The target is the Fe-S cluster assembly protein HesB from Actinomycetes, possibly just one domain of it: MLTLTDNASTVVKTITGQTETPVEGGLRISGTDLDAQNFAVAVAPAPETTDAVVEQDGARVFLDVAASVALGDKVLDAQVDESGTVSFGLAAQG

The starting nanobody, numbered sequentially along its chain: QVQLQESGGGLVQAGGSLRLSCAASGTTSGINQTGWYRQAPGKEREFVATISRGGSTYYADSVKGRFTISRDNAKNTVYLQMNSLKPEDTAVYYCAVLTSGPPIEIYWGQGTQVTVSS

The two are predicted to dock like this:
């Protein structure tokens, strides 16, 4: 199952409005090719019917089927630079 | 890299309207979603609205029916039309873009002040 670092959880909560509204929203990650080497992300008001839902520390992440398979053994991390730019990265769990 | 420039903020009386613009430059082909956020003094940054590359929109409940997000692809510019403004809409408004990855990135603008007086 995909896991998030503390940094990633904080970023996800910020960009999805996980303060009071929307409660159902989250960050949707979808695969864009067969090897799932490219991903699209978007803030979404709800998961799609077949999405896997990962909830950790109040952060909600929705994974389409391709992303669920590709990211199931990964850790999502986020780095924020001095300008405020966020970069997400993926690492193996172990 | 993506650079974002907000404009259109200002002082307006309650019930009035403003239109914010967020112009994107740099490597814009990877932008998957653009959104507006706002932050009032002493509060956390709050989600306002987003528009996807495909044109789908999503709004916070607090602005639904009053704010409209739209996009002009030829100008790489996203707009936020704000109608029926209330004093509680007073905040610094930031645009942000989410890029497809790897790397998946979020870029923020510098913000534009909106002040709604009663």
């Amino acid at each position: 199952m995909l896991t998030l670092t503390d940094n990633a959880s904080t970023v996800v909560k910020t960009i999805t409005g996980q303060t009071e509204t929307p409660v159902e929203g989250g960050l949707r990650i979808s695969g864009t090719d067969l090897d799932a080497q490219n991903f699209a992300v978007a803030v979404a008001p709800a998961p799609e019917t077949t999405d896997a839902v990962v909830e950790q520390d109040g952060a909600r992440v929705f994974l389409d089927v391709a992303a669920s398979v590709a990211l199931g053994d990964k850790v999502l991390d986020a780095q924020v630079d001095e300008s405020g730019t966020v970069s997400f990265g993926l690492a193996a769990q172990g | 890299q993506v650079q974002l420039q907000e404009s259109g903020g200002g002082l307006v009386q309650a019930g009035g309207s403003l239109r914010l613009s967020c112009a994107a430059s740099g490597t814009t082909s990877g932008i998957n979603q653009t959104g507006w956020y706002r932050q009032a003094p002493g509060k956390e940054r709050e989600f306002v609205a987003t528009i996807s590359r495909g044109g789908s929109t999503y709004y916070a409940d607090s602005v639904k029916g009053r704010f409209t997000i739209s996009r002009d692809n030829a100008k790489n510019t996203v707009y936020l039309q704000m109608n029926s403004l209330k004093p509680e809409d007073t905040a610094v408004y930031y645009c942000a873009v989410l890029t497809s990855g790897p790397p998946i990135e979020i870029y923020w603008g510098q913000g534009t002040q909106v002040t709604v007086s009663s």

Every structure and outcome here comes from a computer prediction, not from an assay.

The first mutant is L98W/G101F, in the nanobody's CDR3. L98 rests against the target's V41 and A42, while G101 forms a backbone hydrogen bond with the target's F39. Versus the starting design, this is probably a far weaker binder. No reliable complex emerges. Either bulky ring could crowd the target's strand, and the start remains the incumbent.

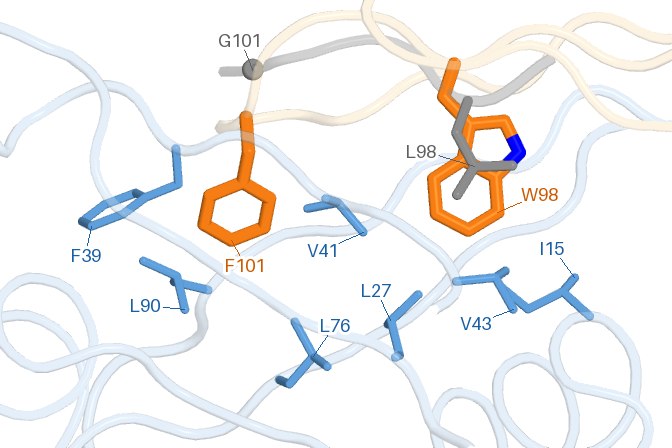
L98W/G101F near target I15, F39 and V41, with old side chains in gray, new ones in orange and target residues in blue. Here and below, any dashes link polar atoms that lie close in one sampled model; only those that persist from model to model count as bonds in the text.

P102M replaces a CDR3 proline that touches the target's N38. From what the model says, it likely diminishes binding. Methionine reaches target F39 and L90 instead, but these hydrophobic contacts apparently don't make up for leaving the polar N38 or losing proline's stiffness.

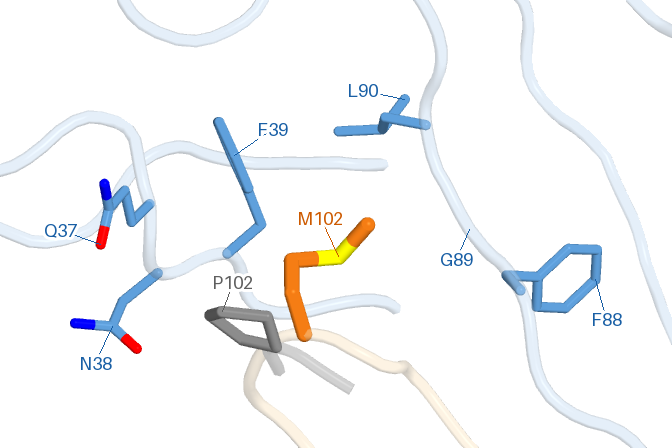
P102M near target Q37, N38, F39 and L90.

E105K reverses the charge of a CDR3 residue that lies against the target's S87 and hydrogen bonds to it. The variant is predicted to bind more strongly, and becomes the incumbent. Lysine stays against S87 without the hydrogen bond, so the contacts don't explain the gain. The target is acidic overall, which may favor a positive charge.

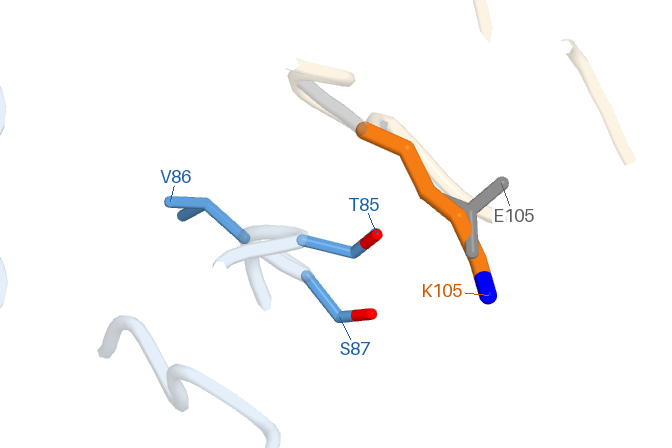
E105K beside target T85, V86 and S87.

P103R changes a CDR3 proline with no lasting target contact. The thing to know is that it leaves the predicted interaction about where it was. Arginine finds no partner either. Elsewhere, binder N32 and S100 pick up target A40, binder I104 picks up F39, and binder P102 lets go of N38, with no evident net benefit. The incumbent stays.

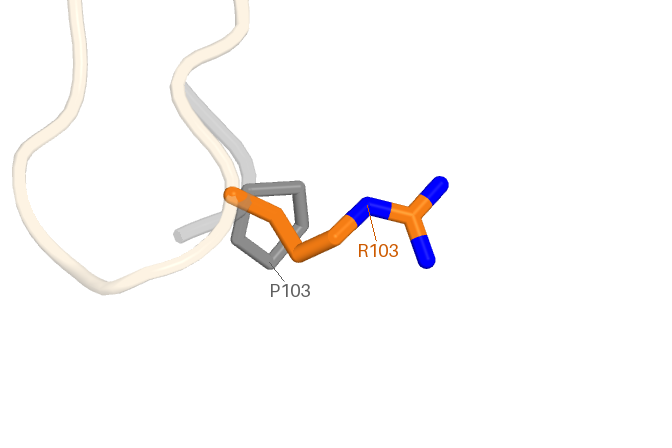
P103R, with no target residue close enough to draw.

P102R/P103R pairs that mutation with a change to the proline touching target N38. Versus the incumbent, this is probably the stronger binder, and both arginines are carried forward. R102 lies along target Q37 and hydrogen bonds to it, while its backbone bonds to N38. R103 still touches nothing steadily. Binder L98 gains target I15, S100 gains A40, and T99 gains a backbone bond with V41. Since P103R alone changed little, R102 is the likely driver, suiting this polar loop in a way methionine could not.

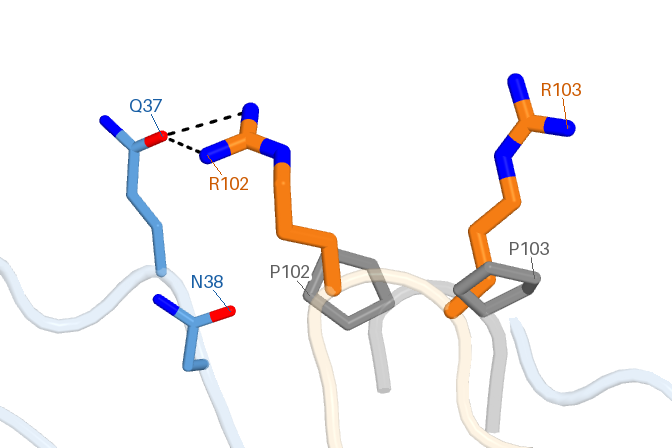
P102R/P103R near target Q37 and N38.

T50L/L98Y alters CDR2's T50, which only grazes target V43, and L98, now nestled among target I15, V41 and A42. The model suggests greatly diminished binding. It cannot place the mutant with confidence. A second aromatic at 98 raises the suspicion that space is tight, though the leucine at 50 may contribute.

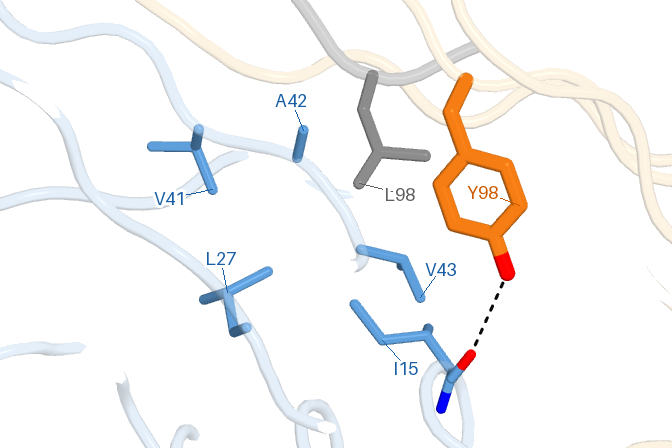
The L98Y mutation near target I15, V41, A42 and V43.

In Y58Q/K105R, the outgoing CDR2 tyrosine covers target V43 and P45, and the lysine meets S87. This variant is expected to bind less strongly than the incumbent. Yet Q58 touches V43, A44 and P45 and hydrogen bonds to the V43 backbone, while R105 touches V86 and S87 and bonds to the latter. The contacts don't account for the drop, and new hydrogen bonds evidently guarantee nothing.

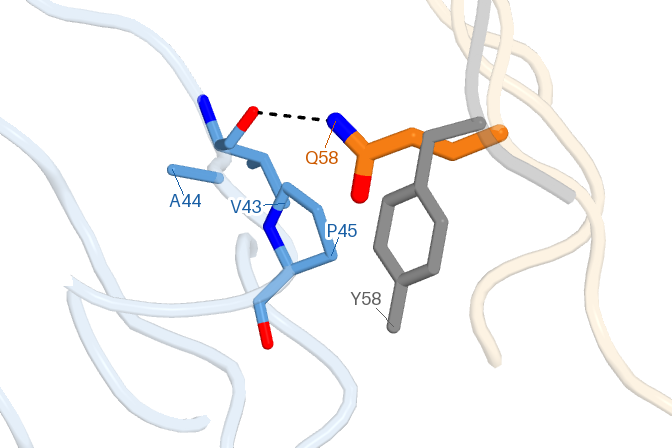
The Y58Q mutation beside target V43, A44 and P45.

Y58T/S100D swaps the same tyrosine, over target V43 and P45, along with CDR3's S100, which sits against target A40. The pair sharply weakens the predicted interaction. No dependable binding mode remains. Aspartate may be unwelcome beside an alanine on an acidic target, but its effect can't be separated from the loss of the ring.

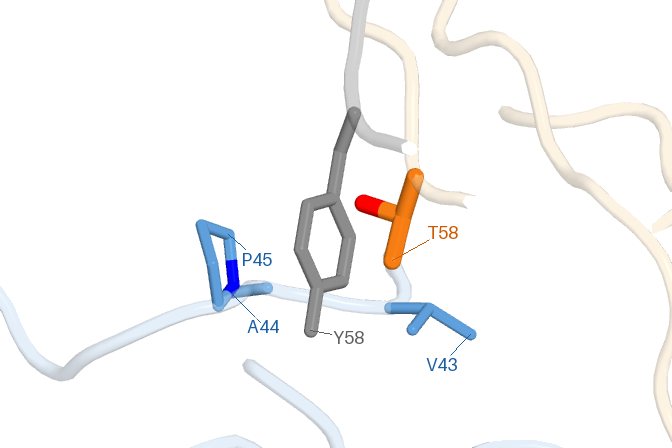
The Y58T mutation beside target V43, A44 and P45.

Y58M/I106S again takes the tyrosine off target V43 and P45. It also replaces CDR3's I106, which fits among target I15, V86 and F88 and pairs its backbone with V86. This is probably a much weaker binder than the incumbent. The model finds no convincing arrangement. A small polar serine would leave that hydrophobic patch poorly filled, although M58 may share the blame.

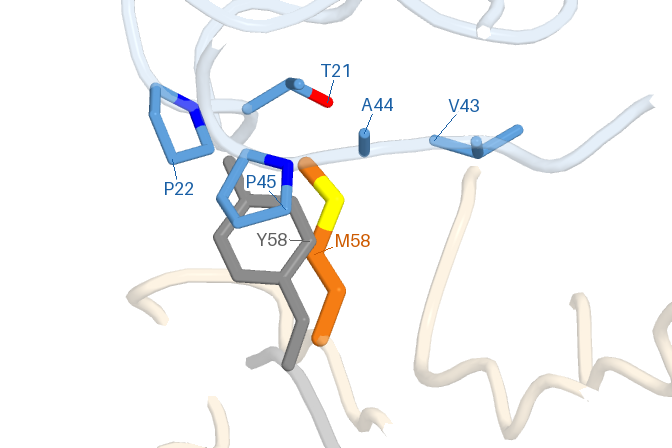
The Y58M mutation near target V43, A44 and P45.

L98F changes only the leucine among target I15, V41 and A42. According to the model, it likely diminishes binding a great deal. Phenylalanine still reaches I15 and V41 but trades A42 for V43. Being hydrophobic is apparently not enough: together with the tryptophan and tyrosine mutants, this suggests a space that fits leucine better than a broad, flat ring.

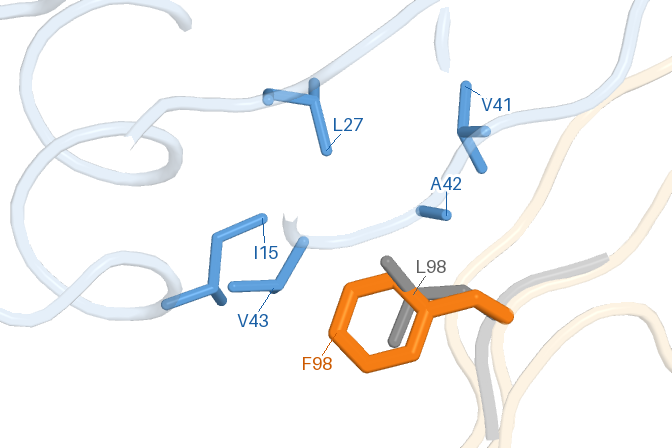
L98F among target I15, V41, A42 and V43.

G101R gives a side chain to the glycine whose backbone bonds with target F39. The variant is computed to bind far less strongly. Arginine merely brushes N38 and F39, and the backbone bond is gone. The binder also loses L98's contact with I15, T99's bond with V41 and R102's bond with N38. Glycine probably allows a close approach or a backbone shape that large residues disrupt, consistent with the earlier G101F mutant.

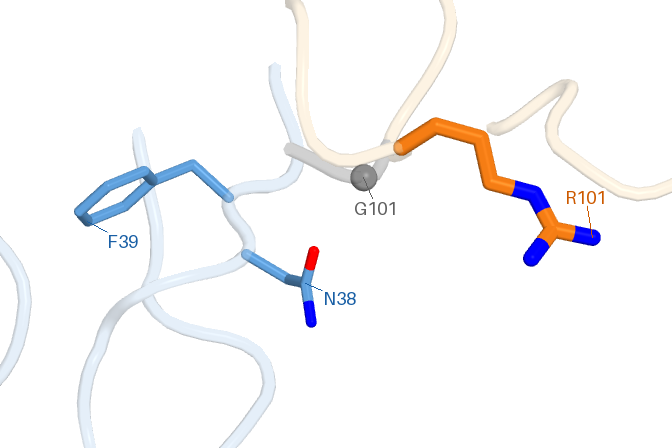
G101R beside target N38 and F39.

I104Y replaces a CDR3 isoleucine that tucks against target F39, V41 and F88 and shares a backbone bond with F88. In the prediction, it severely weakens the interaction. The complex can no longer be modelled reliably. Tyrosine is plausibly too long, and too polar at its tip, for this hydrophobic cluster.

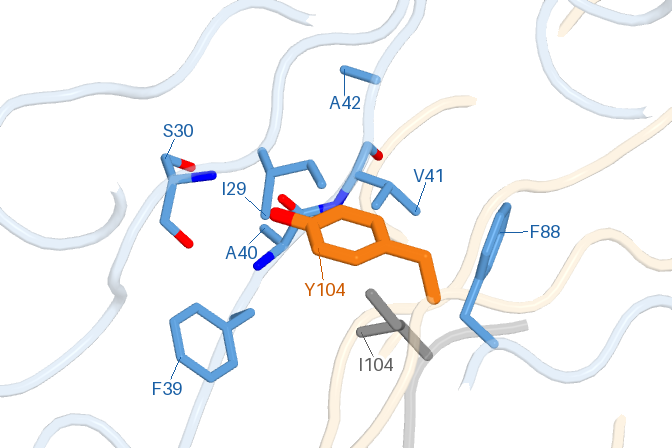
I104Y laid onto the incumbent's pose, near target F39, V41 and F88.

Y58N changes the tyrosine over target V43 and P45 on its own. Versus the incumbent, it is probably the weaker binder. Asparagine keeps only P45. A short polar amide may be a poor cover for this nonpolar surface, which would also fit the glutamine mutant.

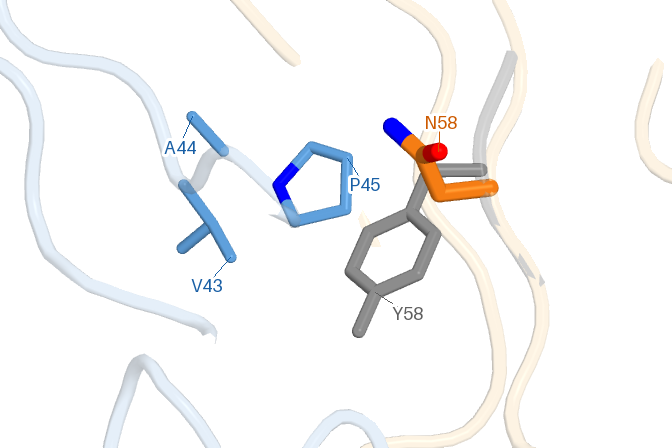
Y58N beside target V43, A44 and P45.

L98F/Y107F revisits the leucine among target I15, V41 and A42, and removes the hydroxyl from CDR3's Y107, which leans on target T85. The model points to heavily diminished binding. F98 again trades A42 for V43, and F107 keeps T85. Binder T99 loses its backbone bond with V41, and binder W108 loses contact with I15. L98F alone fared similarly, so this says little about Y107F.

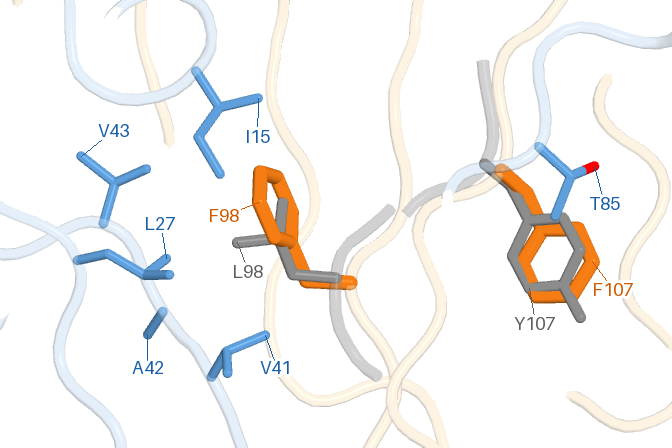
L98F/Y107F near target I15, V41, A42, V43 and T85.

T99V/S100V makes neighboring CDR3 residues hydrophobic. T99 shares a backbone bond with target V41, and S100 touches A40. The variant is predicted to bind far less strongly than the incumbent. Its placement becomes uncertain, leaving no contacts to interpret. Valine is nearly threonine's shape, so the lost hydroxyl at 99 may matter, but neither mutation is isolated here.

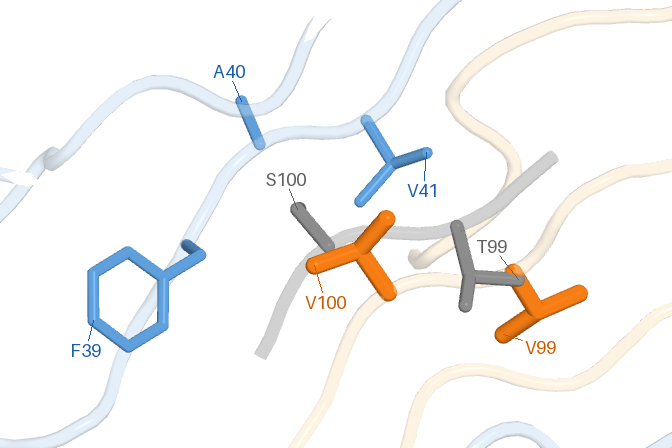
T99V/S100V along target F39, A40 and V41.

T50V/I104P changes the threonine grazing target V43 and the isoleucine set against target F39, V41 and F88. The pair strengthens the predicted interaction and becomes the incumbent. V50 now makes firm contact with V43. P104 keeps the isoleucine's partners and the backbone bond with F88, presumably through its carbonyl, as proline has no amide hydrogen. Binder K105 gains a hydrogen bond to S87, while L98 loses I15 and T99 loses its V41 bond. Valine may better match the nonpolar V43, and proline may stiffen the loop without crowding the site, but the credit can't be divided.

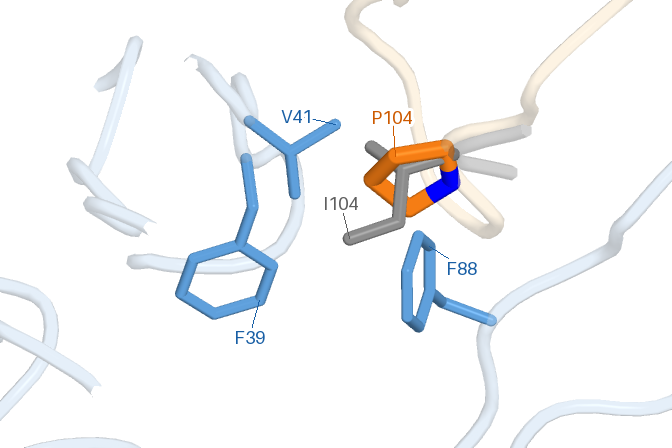
The I104P mutation against target F39, V41 and F88.

G101F/I106V alters the glycine bonded to target F39 and shortens the isoleucine among target I15, V86 and F88. Versus the new incumbent, it is probably a far weaker binder. No trustworthy complex forms in the model. Given the earlier results at 101, phenylalanine is the natural suspect, though valine could also leave a gap at 106.

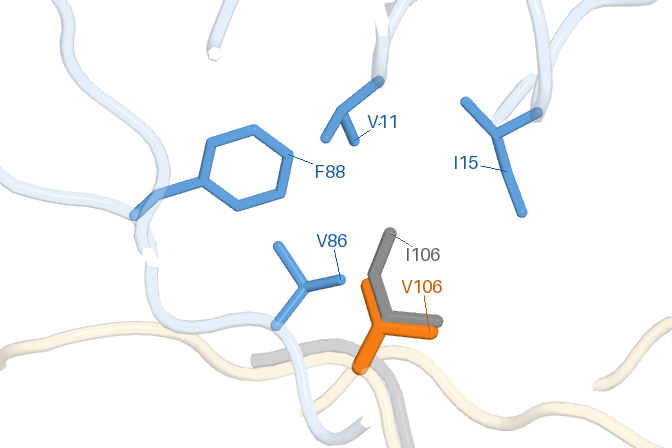
The I106V mutation laid onto the incumbent's pose, near target I15, V86 and F88.

Q33V/S100F involves CDR1's Q33, which lies across target A42 and V43 and hydrogen bonds to the V43 backbone, and the serine against target A40. From what the model says, binding likely falls steeply. The mutant has no well-defined position on the target. Valine cannot make glutamine's side-chain hydrogen bond, and phenylalanine may be too large beside A40; either could be responsible.

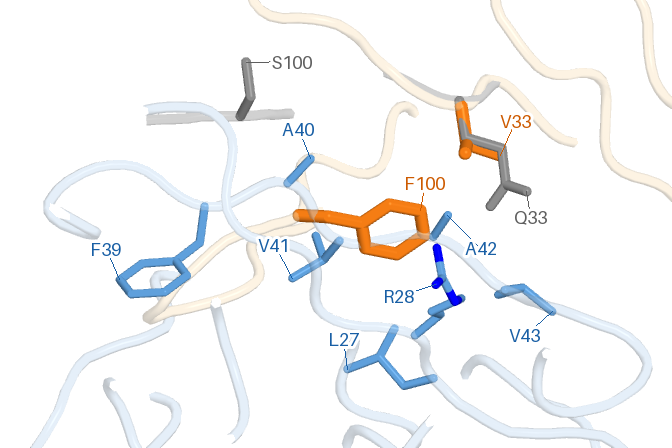
Q33V/S100F laid onto the incumbent's pose, near target A40, A42 and V43.

Y58V/S100V replaces the tyrosine, now spanning target V43, A44 and P45, and the serine against A40. The variant is expected to bind about as strongly as the incumbent, which stays. V58 touches only P45, V100 keeps A40, and binder T99 regains its backbone bond with V41. So the ring at 58 is dispensable in this setting, perhaps because V50 now covers V43 or because V100 compensates. That valine is tolerated at 100 also points to T99V as the earlier problem, although the incumbent has changed since then.

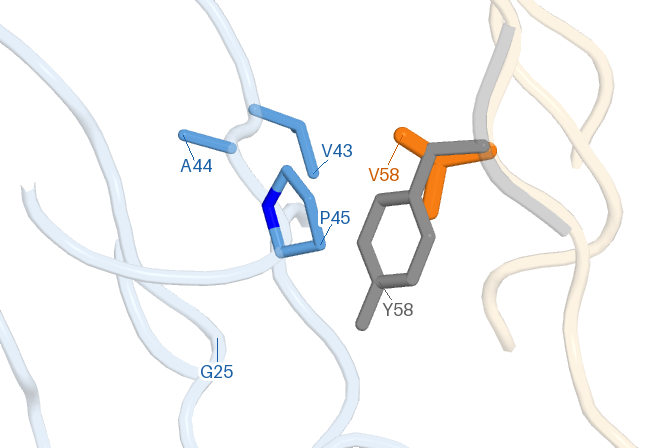
The Y58V mutation near target V43, A44 and P45.

The best design overall carries T50V, P102R, P103R, I104P and E105K. It is predicted to bind far better than the start, with a confidently modelled interface: QVQLQESGGGLVQAGGSLRLSCAASGTTSGINQTGWYRQAPGKEREFVAVISRGGSTYYADSVKGRFTISRDNAKNTVYLQMNSLKPEDTAVYYCAVLTSGRRPKIYWGQGTQVTVSS

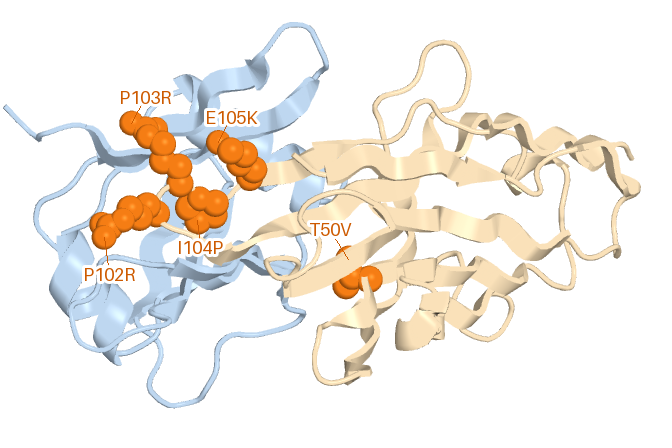
The final complex, with the target in pale blue, the binder in pale orange and side chains that differ from the start as orange spheres.

What the predictions favor against HesB is a CDR3 that pairs its backbone with the target's strands, through binder G101 to F39, P104 to F88 and I106 to V86. The target's hydrophobic surface of I15, F39, V41, V86 and F88 suits nonaromatic, nonpolar side chains: leucine at binder position 98, proline or isoleucine at 104, and isoleucine at 106. Position 101 is best left as glycine and 99 as threonine, with a small residue such as serine or valine at 100.

At the polar edges, the predictions favor arginine at binder 102 for target Q37, and lysine over glutamate at 105 beside S87, while 103 matters little. Around target V43, they favor keeping binder Q33's hydrogen bond and nonpolar cover from valine at 50 and tyrosine at 58, with valine at 58 tolerated alongside S100V. Binder N32 and Y37 bond to the backbones of target V41 and I15, and Y107 rests on T85, though none was varied alone. The changes to avoid are aromatic rings at 98 or 104, large side chains at 101, methionine at 102 and a short polar residue at 58.